Student: The binder covers a largely hydrophobic surface on an SRPBCC family protein from Chloroflexota, made of an exposed strand edge, nearby loops and part of a helix.

The target sequence is: MKQGTFEKQIFIQAEAKKVMAVVSEYSQHHKVHPLIVKVERADAPANILQRYFITDQLQWGPFKFKIKYRADILAITENSVHTEAYQSPNTFVDNMTKVMPAQNGVTLHETVTLKAPDMLFSYAFQQAQTAHEEMLKRIKTFVEKS

The starting minibinder, 81 residues long, is: GLTEKEAKEQVEGLIVYFQLLLEEVENGTLQPELEFEVKGEPPEPDPLSPAVNIRQLKRMIKYFKETDISPEEAEKLKRRV

Co-folded model of the target and the binder:
Amino acid sequence: MKQGTFEKQIFIQAEAKKVMAVVSEYSQHHKVHPLIVKVERADAPANILQRYFITDQLQWGPFKFKIKYRADILAITENSVHTEAYQSPNTFVDNMTKVMPAQNGVTLHETVTLKAPDMLFSYAFQQAQTAHEEMLKRIKTFVEKS
Amino acid sequence: GLTEKEAKEQVEGLIVYFQLLLEEVENGTLQPELEFEVKGEPPEPDPLSPAVNIRQLKRMIKYFKETDISPEEAEKLKRRV
């Protein structure tokens, strides 16, 4: 198992409350994530705030497939969301998202820690960085449009 | 664009990803819902079964091992949803 951390951020010209509403509302996350096609809320145990099963759709060559994974929201504060995701194969993602004040808007900041099998880590780490960068751009567009 | 080296690394990463998924399905250690659609083929009657998942994962691994993926094609793999 290897582990790594990356940070991504984006400026959004909007009120913090509006950005927080979008990033904390996981039932609508398919609107801002490049791969997600379905989000299902599930019962959560006492130590988990909210639990979701998320379906990604991917296409490689002649193959299209859907894969489901679990995402747990551990905490939501006035300016942050802490989530953990459990993906196949044997991949774990910890995400701390913060909405920070900025001139004429907010900075939306993510700190993402990925754990994955040694042979997969470099590939998974690159893919995660690309996906989260695109997700931040989609969040900005969605919030600023509405 | 991708260099030849970057394209090979991208394809190798995909192969490893599918091999590890195949291992988890075969071992029964995780039962992810995998559903496959292959261009030009009829849908599987039981698409979520482990037997179908194993067969299709083996096909994908074979495809990427045997197909000469150009840098241009590898770049499209990174951008597809």

How do they fit together?

Tutor: Every structure and binding effect here is a computed prediction, with no laboratory measurement behind it. The binder's strand pairs with the backbone of target Lys64, Lys66 and Lys68. Its first helix lies across target Trp60, Pro89 and Leu120, its second covers target Phe63, and its C-terminal tail reaches target Gln59 and Leu35. We compare each mutant with the working design, the best so far.

Student: Does the Leu20→Ser/Leu21→Phe mutant bind more tightly than the starting design?

Tutor: No, less tightly, the prediction says. In the first helix, Leu20 rests against target Pro89, Pro117 and Leu120, while serine only grazes Pro89. Phe21 keeps leucine's target partners, Ile67, Ser88 and Pro89. Uncovering a hydrophobic patch is a plausible cost, though either substitution could be responsible.

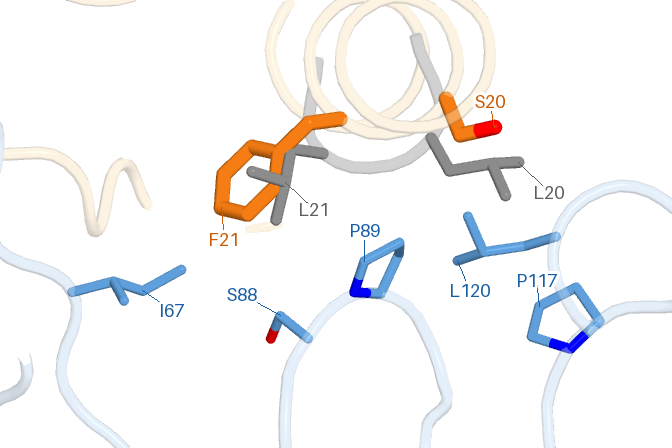
Leu20→Ser/Leu21→Phe, with old side chains in gray, new ones in orange, and target Ile67, Ser88, Pro89, Pro117 and Leu120 in blue. Throughout, dashed lines are the polar contacts of just the one model drawn; the description keeps to bonds found in a majority of the models.

Student: Would Leu21→Phe/Glu24→Ser bind less well?

Tutor: Yes, it is expected to. Glu24, in the same helix, touches target Pro89 and hydrogen-bonds to the backbone of target Asn90; the shorter serine makes no lasting contact. Phe21 now meets only target Ser88. Both mutants contain Phe21, so its bulk is also suspect. The starting design stays.

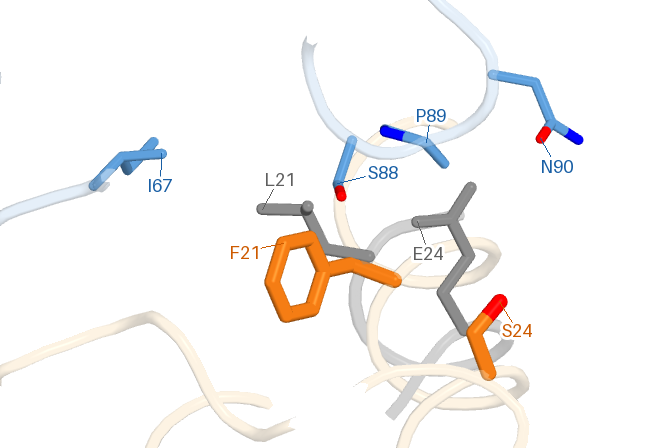
Leu21→Phe/Glu24→Ser beside target Ile67, Ser88, Pro89 and Asn90.

Student: Is it true that Leu14→Phe/Leu34→Ile binds more poorly, or not?

Tutor: No, predicted binding is comparable. Helix position 14 still meets target Trp60 and Tyr123, and strand position 34 still meets target Phe65 and Ile67. Both seem to accept other hydrophobic shapes. Ties like this are not carried forward.

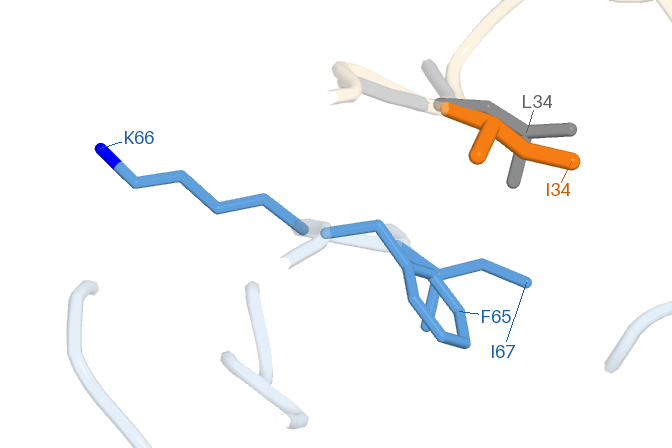
Leu34→Ile beside target Phe65, Lys66 and Ile67.

Student: Does Gln10→Leu bring about stronger binding?

Tutor: No, modelled binding matches the working design. In the first helix, glutamine skims target Tyr123 and Gln127. Leucine settles against that tyrosine, a reasonable nonpolar pairing that apparently adds little.

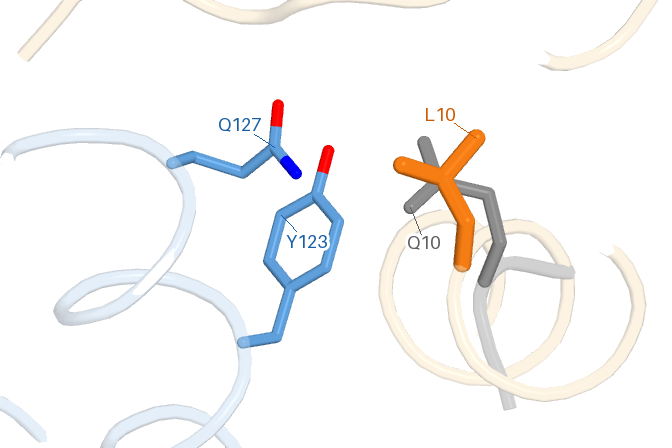
Gln10→Leu near target Tyr123 and Gln127.

Student: Is binding worse or better with Glu33→Tyr?

Tutor: Neither, by the prediction. This strand position loses its salt bridge to target Lys68 but still lies against it and keeps their backbone hydrogen bond. The charge pair seems dispensable.

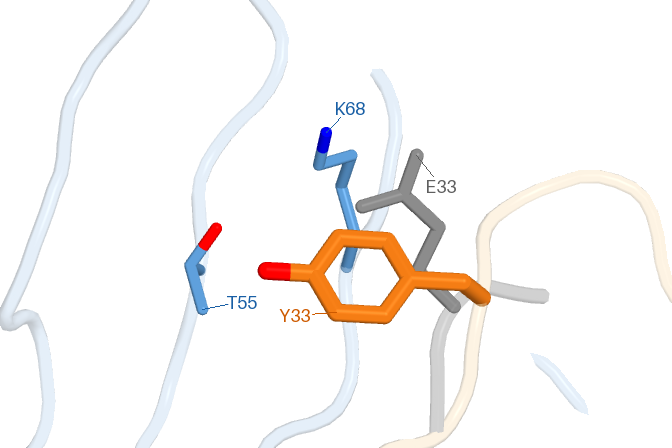
Glu33→Tyr with target Thr55 and Lys68.

Student: Could Glu35→Ile weaken the interaction?

Tutor: Unlikely; it is expected to stay similar. This strand residue holds target Lys66 backbone to backbone, which isoleucine does too.

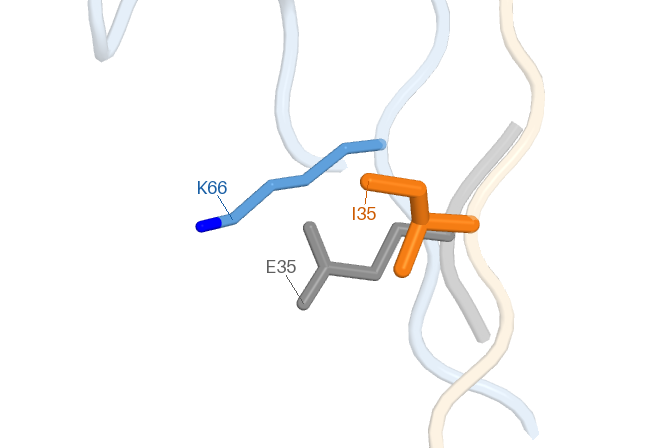
Glu35→Ile opposite target Lys66.

Student: Does the Met60→Leu mutant bind more tightly?

Tutor: No, just as tightly in the model. From the second helix, methionine touches target Phe63 and Phe65, whereas leucine touches target Trp60 and Phe63. Trading one aromatic neighbour for another may even out.

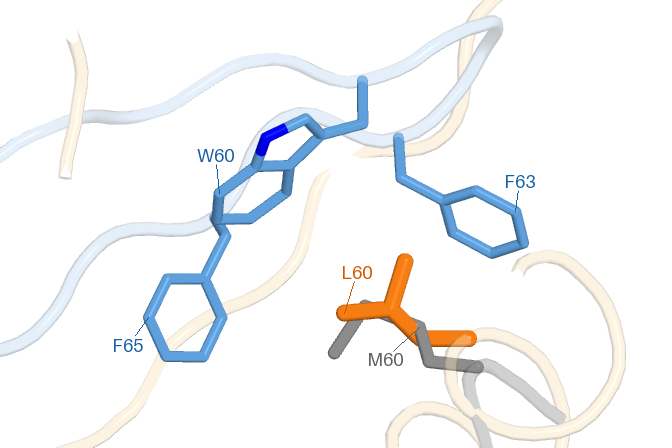
Met60→Leu among target Trp60, Phe63 and Phe65.

Student: Would Arg59→Leu bind less well?

Tutor: No, it is predicted to bind about as well. Arginine, in the second helix, leans on target Phe63, which leucine hardly reaches. That contact probably contributes little.

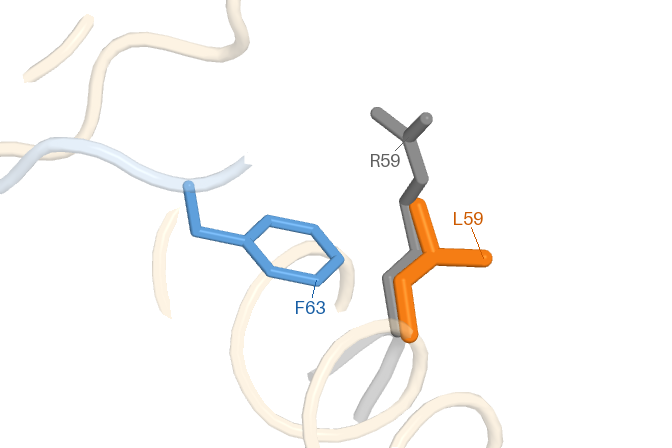
Arg59→Leu near target Phe63.

Student: And Leu14→Ala/Glu33→Tyr: in your opinion, does it bind more poorly?

Tutor: No, computed binding is comparable. Alanine keeps target Tyr123 but loses target Trp60, and Tyr33 again preserves the backbone pairing with target Lys68 without the salt bridge. Position 14 apparently does not need a large side chain.

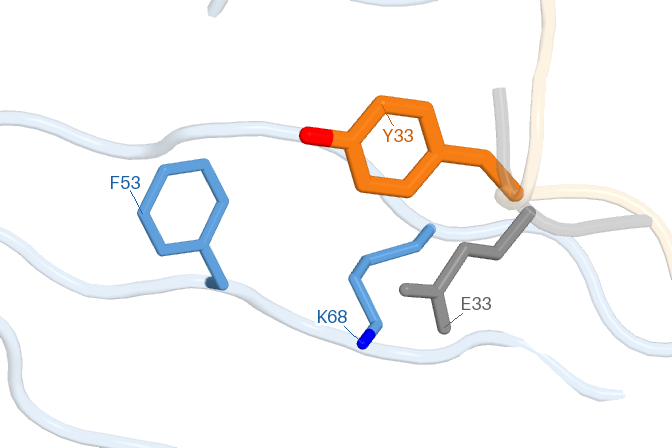
Glu33→Tyr with target Phe53 and Lys68.

Student: Does Lys39→Leu strengthen binding?

Tutor: No, predicted binding stays level. In the loop after the strand, either residue sits against target Pro62 and bonds to it through the backbone, so the charge seems unnecessary.

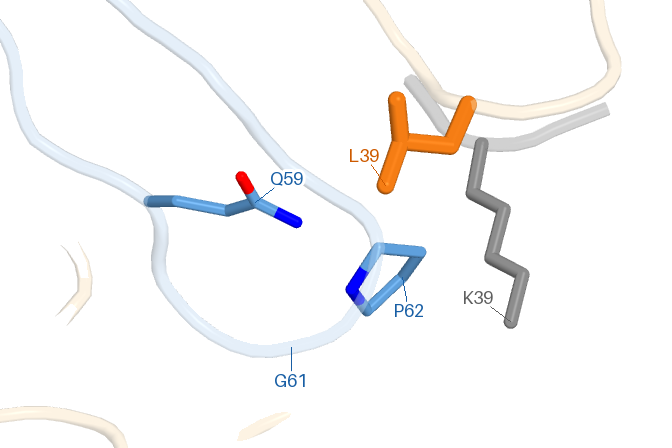
Lys39→Leu near target Gln59, Gly61 and Pro62.

Student: Is binding worse or better with Leu20→Trp/Phe64→Met?

Tutor: Far worse, according to the prediction. Trp20 keeps target Pro89 and Leu120 but exchanges target Pro117 for Met119, while binder Val16 loses its hold on target Met119 and Leu120. Position 64, in the second helix, still touches target Trp60. The large indole may crowd its helical neighbour off the patch, though Met64 could share the blame. Neither is kept.

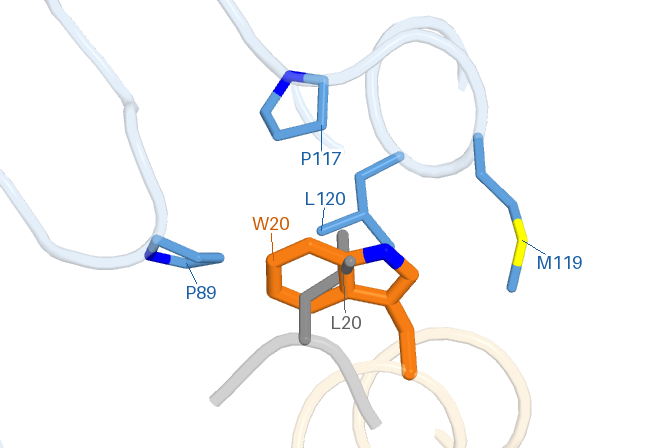
Leu20→Trp with target Pro89, Pro117, Met119 and Leu120.

Student: Could Met60→Tyr weaken the interaction?

Tutor: Unlikely; the modelled strength is similar. Tyrosine keeps target Phe63, swaps target Phe65 for Trp60, and hydrogen-bonds to the backbone of target Lys64. Losses elsewhere, including binder Tyr17 leaving target Trp60, may offset that bond.

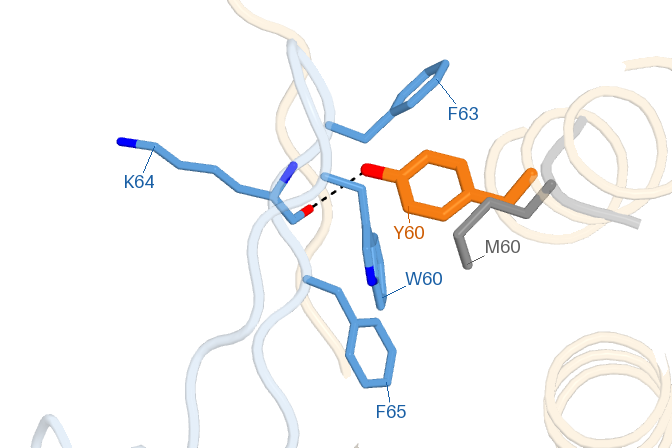
Met60→Tyr among target Trp60, Phe63, Lys64 and Phe65.

Student: Would it be true to say that Leu21→Asn/Leu34→Met binds more poorly?

Tutor: No, predicted binding is comparable. Asn21 replaces leucine's nonpolar contacts with a hydrogen bond to target Ser88, and Met34 keeps target Ile67 but loses Phe65. At least in this pairing, position 21 tolerates a small polar residue.

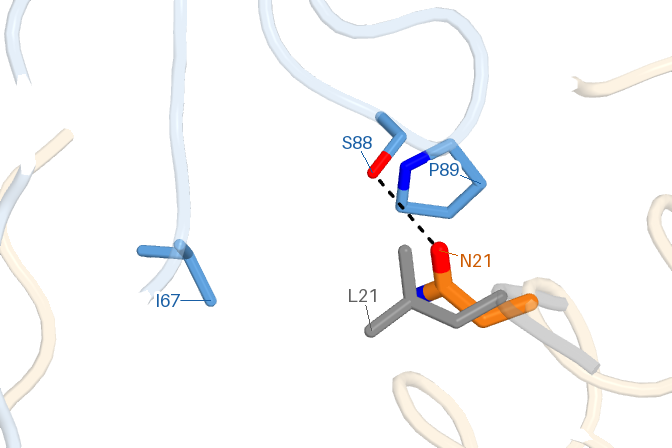
Leu21→Asn beside target Ile67, Ser88 and Pro89.

Student: Does Glu24→Val/Leu77→Val give stronger binding?

Tutor: No, computed binding weakens, so the working design stands. Val24 lacks glutamate's hydrogen bond to target Asn90 and only brushes target Ser88 and Pro89. In the tail, position 77 still touches target Trp60. The binder also shifts, its Leu21 leaving target Ile67 and its Leu34 leaving target Phe65. Glu24 may help fix the orientation, but it is never changed alone.

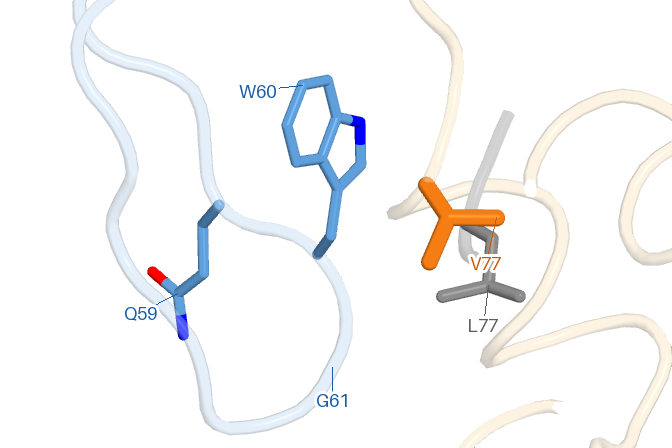
Leu77→Val near target Gln59, Trp60 and Gly61.

Student: Is binding worse or better with Arg80→Asn?

Tutor: Better, the model predicts. In the tail, arginine rests on target Gln59. Asparagine instead hydrogen-bonds to target His33, Asp56 and Tyr69, with a backbone hydrogen bond to target Gln87. Binder Arg79 also gains target Trp60, Tyr123 and Gln127. A short amide that both donates and accepts hydrogen bonds seems to suit this polar site and seat the tail. This mutant becomes the working design.

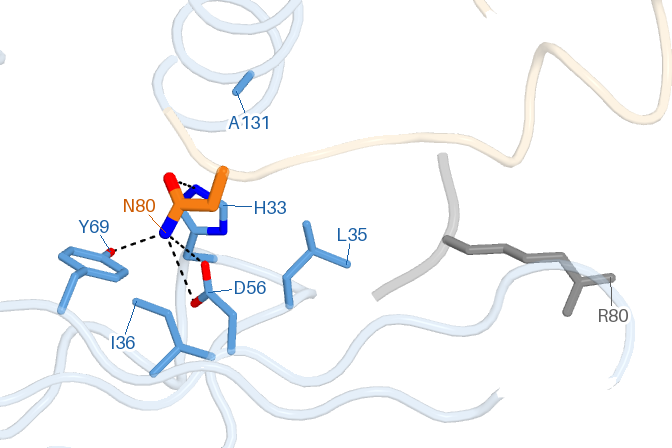
Arg80→Asn, with the old binder laid onto the new pose, near target His33, Leu35, Asp56 and Tyr69.

Student: Could Phe18→Leu/Arg79→Ile weaken that design's interaction?

Tutor: Unlikely; it is expected to stay similar. Position 18, in the first helix, still touches target Trp60. Ile79 keeps target Trp60 and Tyr123 and the backbone hydrogen bond to target Gln127, suggesting that arginine's charge is not needed there.

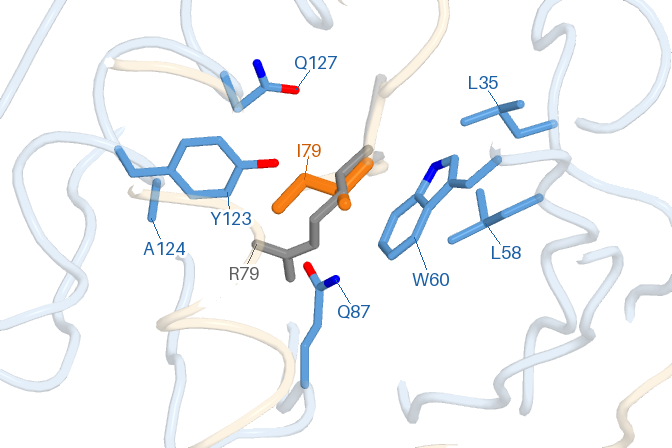
Arg79→Ile among target Leu58, Trp60, Tyr123 and Gln127.

Student: Does the Glu37→Tyr mutant bind more tightly?

Tutor: No, just as tightly by the prediction. Tyrosine keeps the strand's backbone bond to target Lys64 and also lies against that residue. Again, the pairing appears to matter more than the side chain.

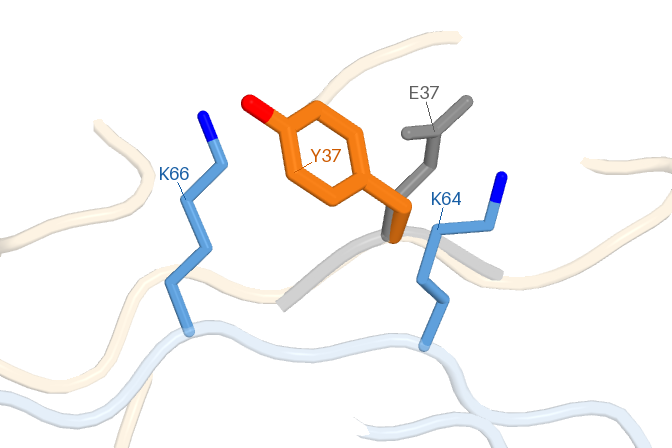
Glu37→Tyr opposite target Lys64 and Lys66.

Student: Would Leu14→Met/Arg79→Ile bind less well?

Tutor: No, about as well in the model. Both positions retain target Trp60 and Tyr123, and Ile79 again keeps the backbone bond to target Gln127. These aromatic residues seem to accept varied partners.

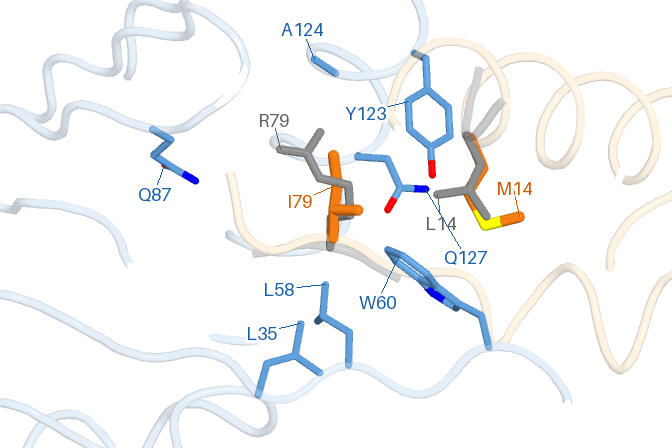
Leu14→Met/Arg79→Ile with target Trp60, Tyr123 and Gln127.

Student: What is your view of Phe18→Leu/Phe36→Ile: does it bind more poorly?

Tutor: No, it is predicted to bind more strongly, and both substitutions are kept. On the strand, Phe36 touches target Phe65, while isoleucine spans target Phe63 and Phe65. Leu18 only skims target Trp60 and Phe65, but binder Tyr17 and Leu21 now reach that phenylalanine. Smaller side chains may let helix and strand close around it, and β-branched isoleucine suits a strand. Leu18 brings no gain alongside Ile79, which points toward Ile36 or the combination, but Ile36 is not tested alone.

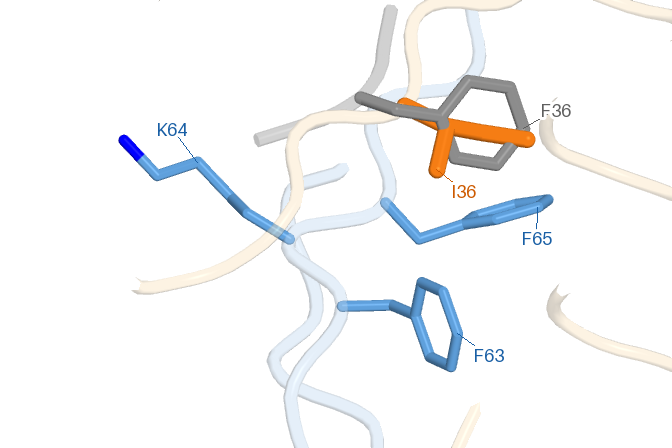
Phe36→Ile beside target Phe63, Lys64 and Phe65.

Student: Which design is best overall?

Tutor: The one carrying Phe18→Leu/Phe36→Ile/Arg80→Asn. It is predicted to bind far better than the start, with a confidently modelled interface.

Its sequence is: GLTEKEAKEQVEGLIVYLQLLLEEVENGTLQPELEIEVKGEPPEPDPLSPAVNIRQLKRMIKYFKETDISPEEAEKLKRNV

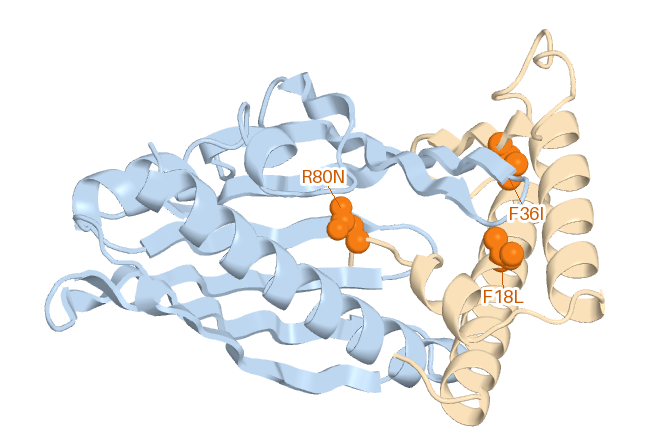
The final complex, with the target pale blue, the binder pale orange, and side chains that differ from the start as orange spheres.

Student: So what does this target want from a binder?

Tutor: The predictions favor a strand that pairs through binder positions 33, 35 and 37 with target Lys68, Lys66 and Lys64, with freedom in those side chains. Around target Phe63 and Phe65 they favor aliphatic Leu18 and Ile36 together over two phenylalanines. In the tail they favor a short amide, Asn80, against target His33 and Asp56, while binder positions 14, 60 and 79 tolerate variety.

They also favor keeping a medium hydrophobic residue, Leu20, on target Pro89, Pro117 and Leu120, and a hydrogen-bond acceptor, Glu24, within reach of target Asn90. They argue against serine or tryptophan at binder position 20, phenylalanine at 21, and serine or valine at 24, though each of those cautions rests on paired substitutions.